The target was a Trm112 family protein from a Gammaproteobacteria bacterium, possibly a single domain of it. Its binding site comprised a helix, a short strand and neighbouring loops, offering both nonpolar side chains and exposed backbone.

Target sequence: MSINQKLLDMLCCPATKIPVVKLEKEALSDLNSKIESGEVFYNDGVKVEAQIKEALITKNNELIYVVEDGIPIMITEKSIAADFIDQNLL

Starting design, an 88-residue minibinder: GEEELYEVEIIKEEDGTLIIEIIDPNGEKPVILAVKNGDKLLEFFKSFSKLTKGVFKSPNGSVKIYFKNKKDAKSFMKLALKLIKLLQ

Predicted starting complex, target first:
Amino acid sequence: MSINQKLLDMLCCPATKIPVVKLEKEALSDLNSKIESGEVFYNDGVKVEAQIKEALITKNNELIYVVEDGIPIMITEKSIAADFIDQNLL
Amino acid sequence: GEEELYEVEIIKEEDGTLIIEIIDPNGEKPVILAVKNGDKLLEFFKSFSKLTKGVFKSPNGSVKIYFKNKKDAKSFMKLALKLIKLLQ
Repeated sequence: MSINQKLLDMLCCPATKIPVVKLEKEALSDLNSKIESGEVFYNDGVKVEAQIKEALITKNNELIYVVEDGIPIMITEKSIAADFIDQNLL
Repeated sequence: GEEELYEVEIIKEEDGTLIIEIIDPNGEKPVILAVKNGDKLLEFFKSFSKLTKGVFKSPNGSVKIYFKNKKDAKSFMKLALKLIKLLQ
């Protein structure tokens, strides 16, 4: 299930008010590879265990929010630092 | 005991951002959304709250709607996402 661009234009990060866009396929694939290696953690320090099917990234390329069942989970504690992704893919 | 209710709370911030939250019976927030320029959506939910058994708290601009389970609160959140597209 995908969030369309018109909806994304109306969403923002609740903490910073910075707009969000889809995390692109190549960047998401890189993130998922590192999740599989056990290298990725939520902001609260809990290890990310599951592969991510859809995510959003803030336009300043700092924070990633997981989309679950079509609902963006914009909780600071469950955000993922974009630093885990190869920066050349952002 | 206390009721085991899920609350969907809709709050307007000073900069016009609308925060929509699911709050579980323990006070934890498993879902949060932020919507830019949400005035029309807030006005819709205020009117909707008057038509249902939802609790409306007008002075601070919030709307509170209660559900008996997480599934129904999430379904309401999905409705809100659809309405965001329609009301812009």

The binder's third strand made backbone hydrogen bonds with target M10, C12 and M74, the first through the loop at its end. Its second helix lay against target L7, M10 and I71, while binder E13 and D15 formed salt bridges with target K17.

All structures and outcomes here were predicted by computer, and none was measured. Each mutant carried swaps in the binder and was compared with the baseline, the best design up to that point.

## Mutant 1: V35I

The V35I mutant was predicted to perform better against the target than the starting design. Valine, in the third strand, had only grazed target M10 and L11, whereas isoleucine packed against M10. The extra carbon probably improved the nonpolar fit, and this became the baseline.

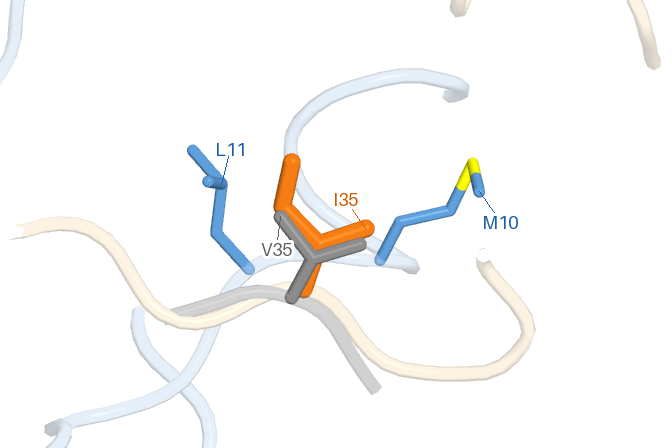
V35I beside target M10 and L11, with the old side chain gray, the new one orange and target residues blue. Throughout, dashed lines are the polar contacts of just the one model drawn; some don't hold up in repeat predictions, and the text doesn't count them.

## Mutant 2: A34S

With A34S, the modelled complex was likely far looser than the baseline's. Alanine had hydrogen-bonded through its backbone to target C12 and rested against C12 and P14. Serine gave no reliable pose, perhaps because its hydroxyl crowded this close approach. The swap was dropped.

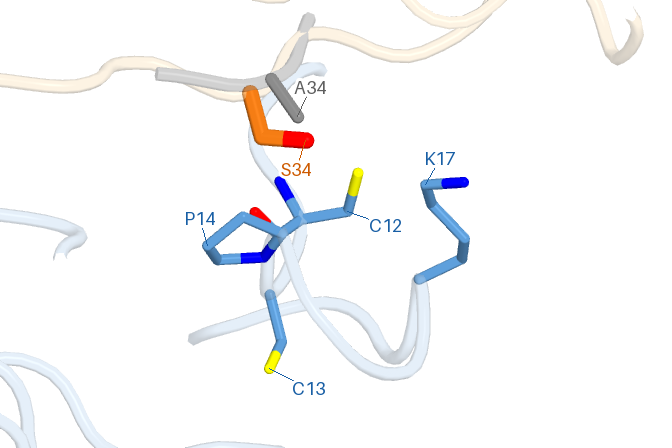
A34S with target C12, C13, P14 and K17.

## Mutant 3: A34G

After A34G, predicted binding rose sharply. Glycine kept the backbone bond to target C12 but gave up alanine's packing, and binder K85 lost contact with target N4. Removing the methyl may have let the backbones settle together more comfortably. This became the baseline.

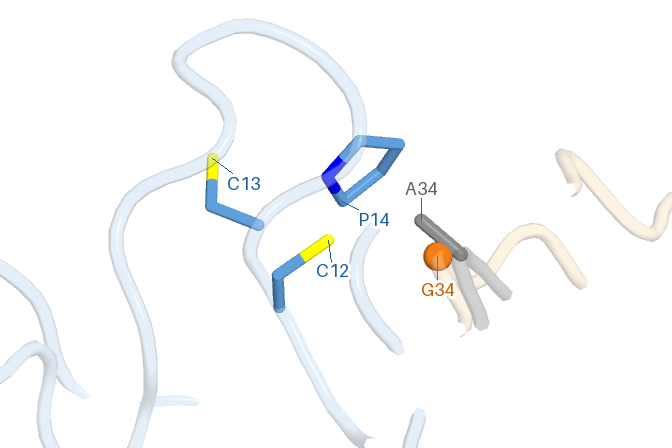
A34G with target C12, C13 and P14.

## Mutant 4: P30I/I32K/K36M

P30I/I32K/K36M was computed to outperform the baseline. Binder M36 kept the backbone bond to target M10 and contact with C12, trading target K17 for packing on M10 and P19. Binder K32 retained target P14 and the backbone bond to M74 but lost I75, while position 30 remained peripheral. Target I71 gained binder V31 and lost L81. All three swaps were carried forward, with their individual contributions unresolved.

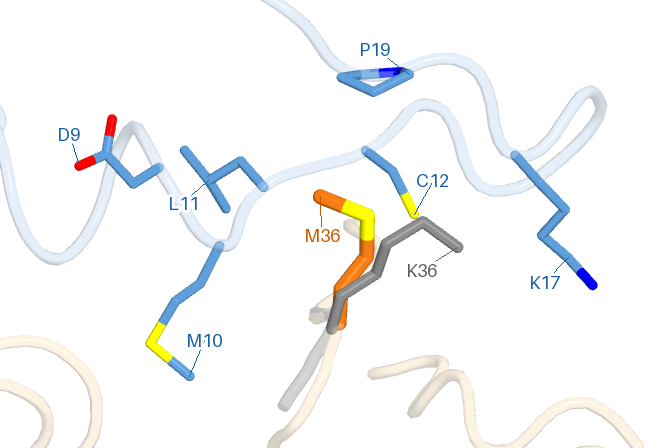
K36M with target D9, M10, L11, C12, K17 and P19.

## Mutant 5: M36K

Reverting with M36K gave a modelled complex likely no different from the baseline's. Lysine lost the packing on target M10 and P19 but preserved the backbone bond and the C12 contact. The previous gain therefore probably owed more to P30I, I32K or both. Methionine stayed.

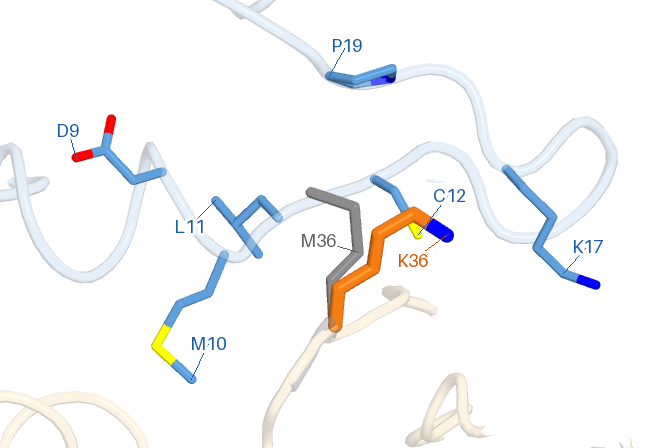
M36K with target D9, M10, L11, C12, K17 and P19.

## Mutant 6: E13H/K32R/L33M/G34A

E13H/K32R/L33M/G34A left predicted binding about level. Histidine gave up the salt bridge to target K17, arginine added packing on target M74, and methionine exchanged target M74 for L11. Alanine again touched target C12 and P14. Given glycine's earlier advantage, the other swaps may have offset alanine's cost. None was kept.

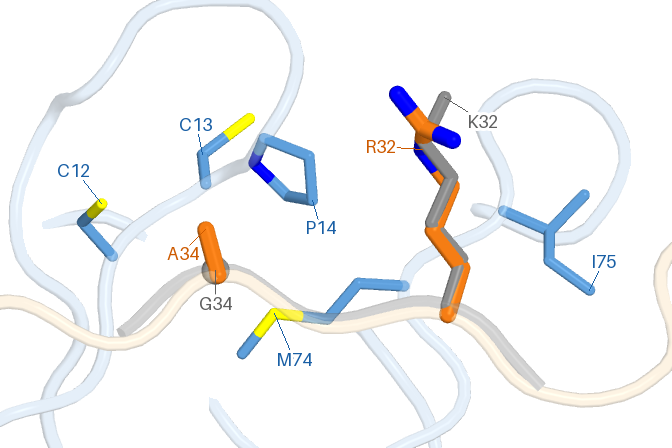
K32R and G34A with target C12, C13, P14, M74 and I75.

## Mutant 7: Q88N

Q88N was predicted to perform on par with the baseline. Both amides, at the binder's C terminus, lay against target M10, so the side chain's length seemed to matter little. Glutamine stayed.

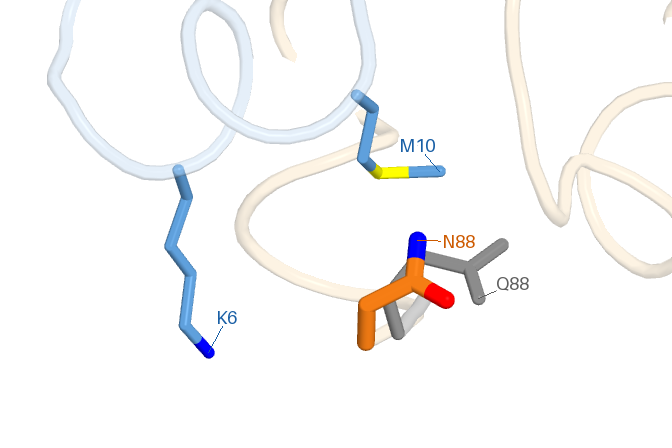
Q88N with target K6 and M10.

## Mutant 8: V31A/L33I/Q88N

The complex bearing V31A/L33I/Q88N was expected to be about as tight as the baseline's. Alanine only brushed target I71, isoleucine kept target P72 but lost M74, and asparagine still met target M10. New packing of binder K29 on target I75 and binder K85 on target L7 may have compensated. The baseline stood.

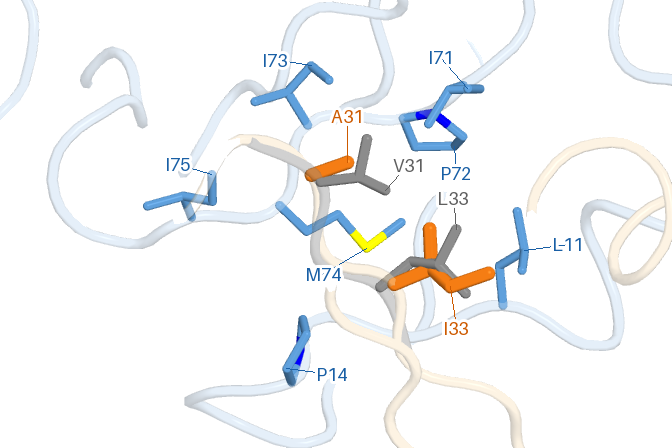
L33I and V31A with target L11, P14, I71, P72, I73, M74 and I75.

## Mutant 9: K78M

After K78M, modelled binding moved neither up nor down. Lysine, in the second helix, had formed a salt bridge with target D69 and packed on D69 and I71. Methionine kept I71 and reached target M1, suggesting that the charge pair was dispensable. The swap was not adopted.

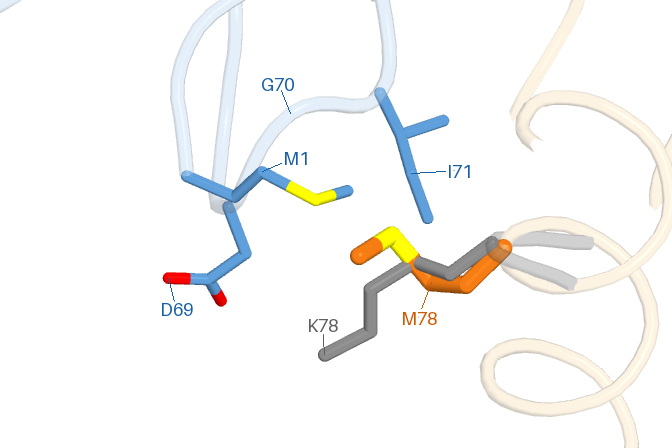
K78M with target M1, D69, G70 and I71.

## Mutant 10: V31M/L33M/G34F/M77K

V31M/L33M/G34F/M77K was predicted to fare far worse than the baseline, and no dependable pose emerged. Phenylalanine put a ring where glycine had closely approached target C12, and lysine brought charge where methionine had packed on target I71. Either could have been disruptive, but neither was isolated. The mutant was discarded.

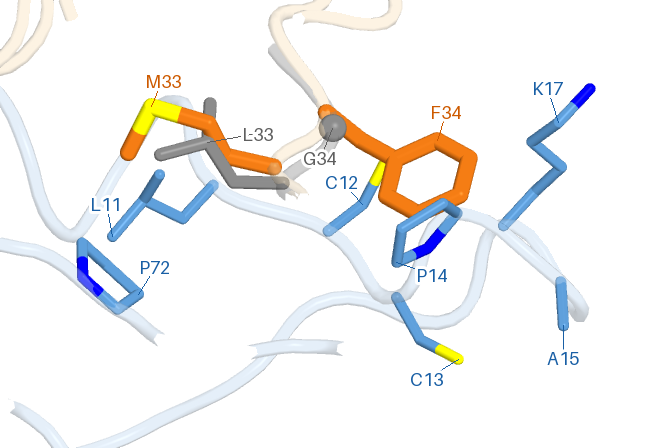
G34F and L33M laid onto the baseline's pose, with target L11, C12, C13, P14, A15, K17 and P72.

## Mutant 11: L33Q/I35N/K78S

With L33Q/I35N/K78S, the computed complex was likely much looser, and its pose was uncertain. Binder L33 had covered target P72 and M74, binder I35 target M10, and binder K78 target D69 and I71. Small or polar replacements plausibly weakened this largely nonpolar seam, though blame could not be assigned to one swap. All were dropped.

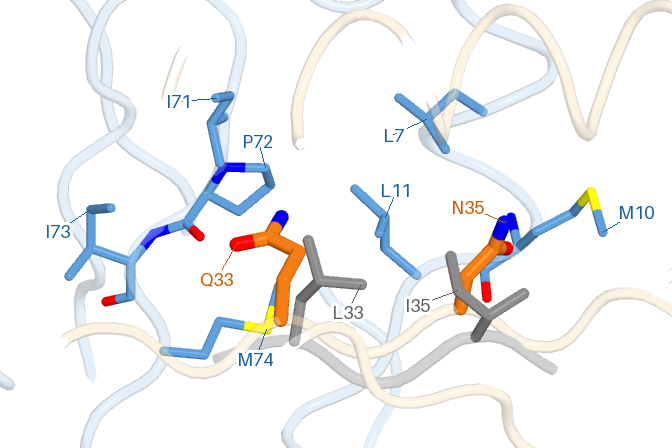
L33Q and I35N laid onto the baseline's pose, with target L7, M10, L11, I71, P72, I73 and M74.

## Mutant 12: G34L

G34L sent predicted binding steeply downward. Leucine kept the backbone bond to target C12 and added packing on C12, P14 and K17. However, binder T17, I19 and M36 lost their packing on target K17, P14 and P19, respectively. The bulky side chain apparently propped the surfaces apart, so its own contacts were a poor guide. Glycine stayed.

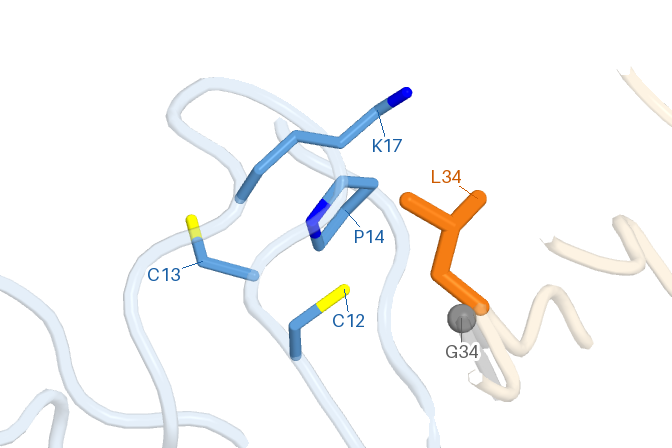
G34L with target C12, C13, P14 and K17.

## Mutant 13: G34P/K78Q/Q88E

G34P/K78Q/Q88E was modelled as performing far below the baseline. Proline, which has no backbone NH, lost the hydrogen bond to target C12, and binder I19 and K32 came away from target P14. Glutamine bonded to the backbone of target D69, and glutamate paired with target K6. Proline was the likeliest cause, though it was not tested alone. The baseline was unchanged.

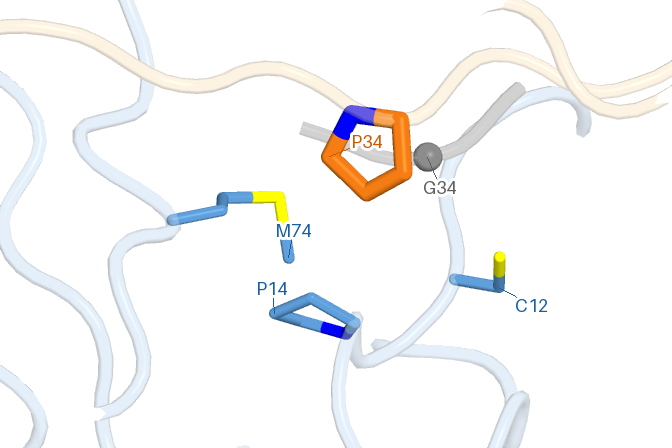
G34P with target C12, P14 and M74.

## Mutant 14: V31F/I35L/K78L

The predicted complex with V31F/I35L/K78L was likely as tight as the baseline's. Phenylalanine extended from target I71 to E68 and I73, and binder L35 added target L11 to M10. Binder L78 lost the salt bridge to target D69, while binder K74 gained one with target E68. The broader contacts brought no evident benefit, and the swaps were set aside.

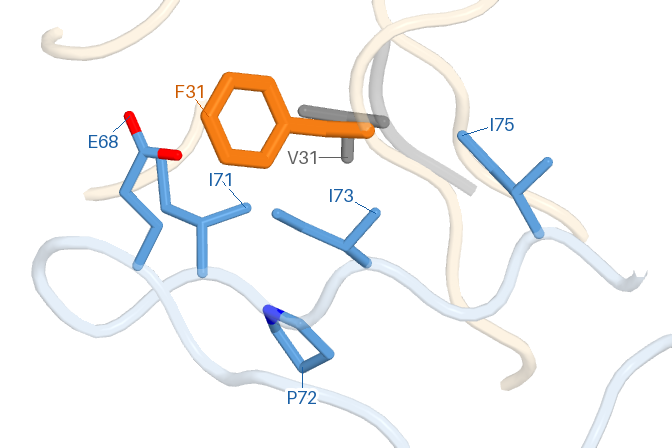
V31F with target E68, I71, P72, I73 and I75.

## Mutant 15: K78N

Computed binding held steady after K78N. Asparagine replaced the salt bridge with a hydrogen bond to the backbone of target D69 and still packed on target I71. Position 78 thus appeared to accept quite different chemistries. Lysine stayed.

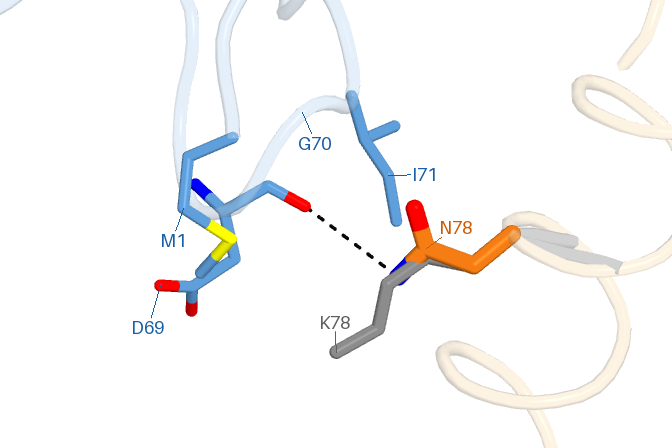
K78N with target M1, D69, G70 and I71.

## Mutant 16: I35M/K78R/I84A/K85E

I35M/K78R/I84A/K85E was predicted to improve on the baseline. Methionine maintained packing on target M10, arginine kept target I71 without the D69 salt bridge, and alanine kept target M10 but lost L7. Position 85 shifted from target K6 to N4, and binder Q88 gained a hydrogen bond to the backbone of target K6. The helix end may have seated better, but the contacts singled out no swap. This became the baseline.

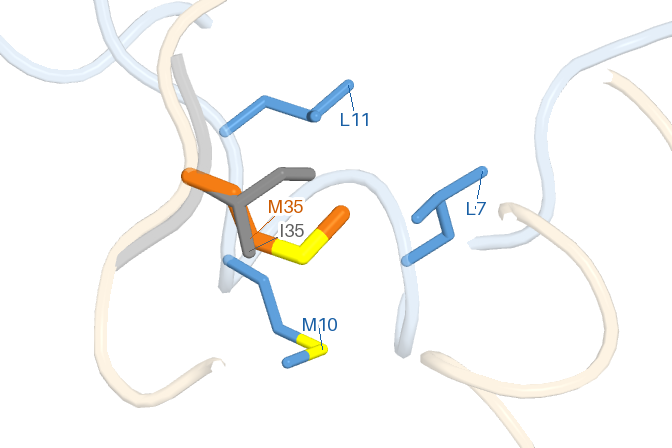
I35M with target L7, M10 and L11.

## Mutant 17: I30F/K32M/R78Y/A84Y

With I30F/K32M/R78Y/A84Y, the modelled complex was likely far looser. Each replaced position kept its target partners, binder V31 gained target I73, and binder Q88 lost its bond to target K6. These small differences did not explain so large a drop, although added aromatic bulk may have contributed. The mutant was not kept.

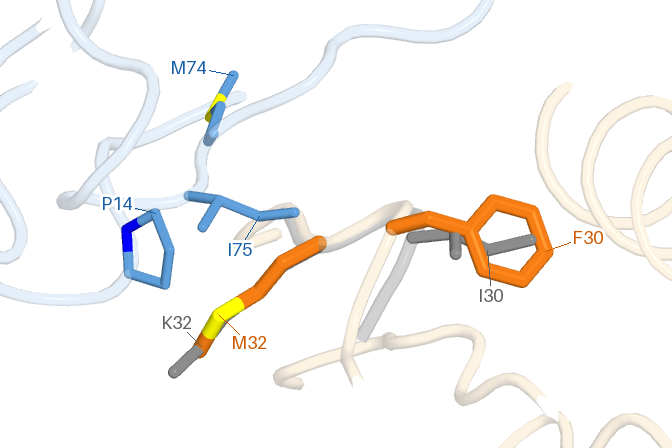
K32M and I30F with target P14, M74 and I75.

## The final design

Mutant 16 was the best overall, carrying P30I/I32K/A34G/V35M/K36M/K78R/I84A/K85E relative to the start. It was predicted to bind far better than the starting design, with a confidently modelled interface.

Final sequence: GEEELYEVEIIKEEDGTLIIEIIDPNGEKIVKLGMMNGDKLLEFFKSFSKLTKGVFKSPNGSVKIYFKNKKDAKSFMRLALKLAELLQ

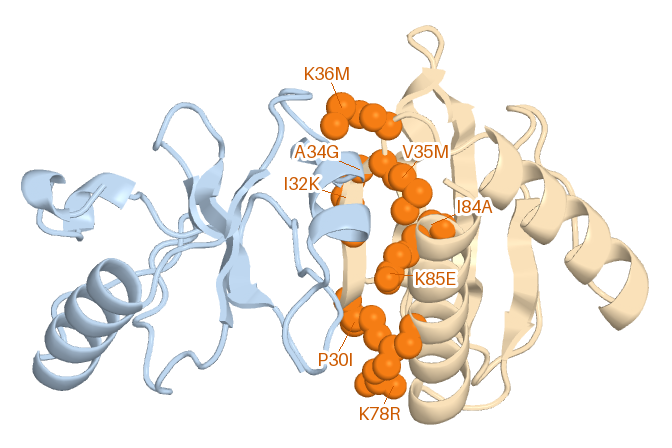
The final complex, with the target pale blue, the binder pale orange and side chains that differ from the start as orange spheres.

## What this target wanted

The predictions favored a closely seated strand, with backbone hydrogen bonds from binder positions 32, 34 and 36 to target M74, C12 and M10. Position 34 was the most sensitive. Glycine was preferred and alanine tolerated, whereas serine, leucine and the mutants containing phenylalanine or proline fared badly.

They also favored nonpolar side chains at binder 33, against target P72 and M74, and at binder 35, against target M10, where isoleucine beat valine and methionine served in the final design. Binder M77 and L81 supplied nonpolar cover for target I71 and L7. Positions 36 and 78 were permissive, and the salt bridge to target D69 appeared optional.

By these predictions, the main things to avoid were bulk or a lost backbone bond at position 34. Polar residues at both 33 and 35, or aromatics at 30, 78 and 84 together, also looked risky, although that evidence came only from combined swaps.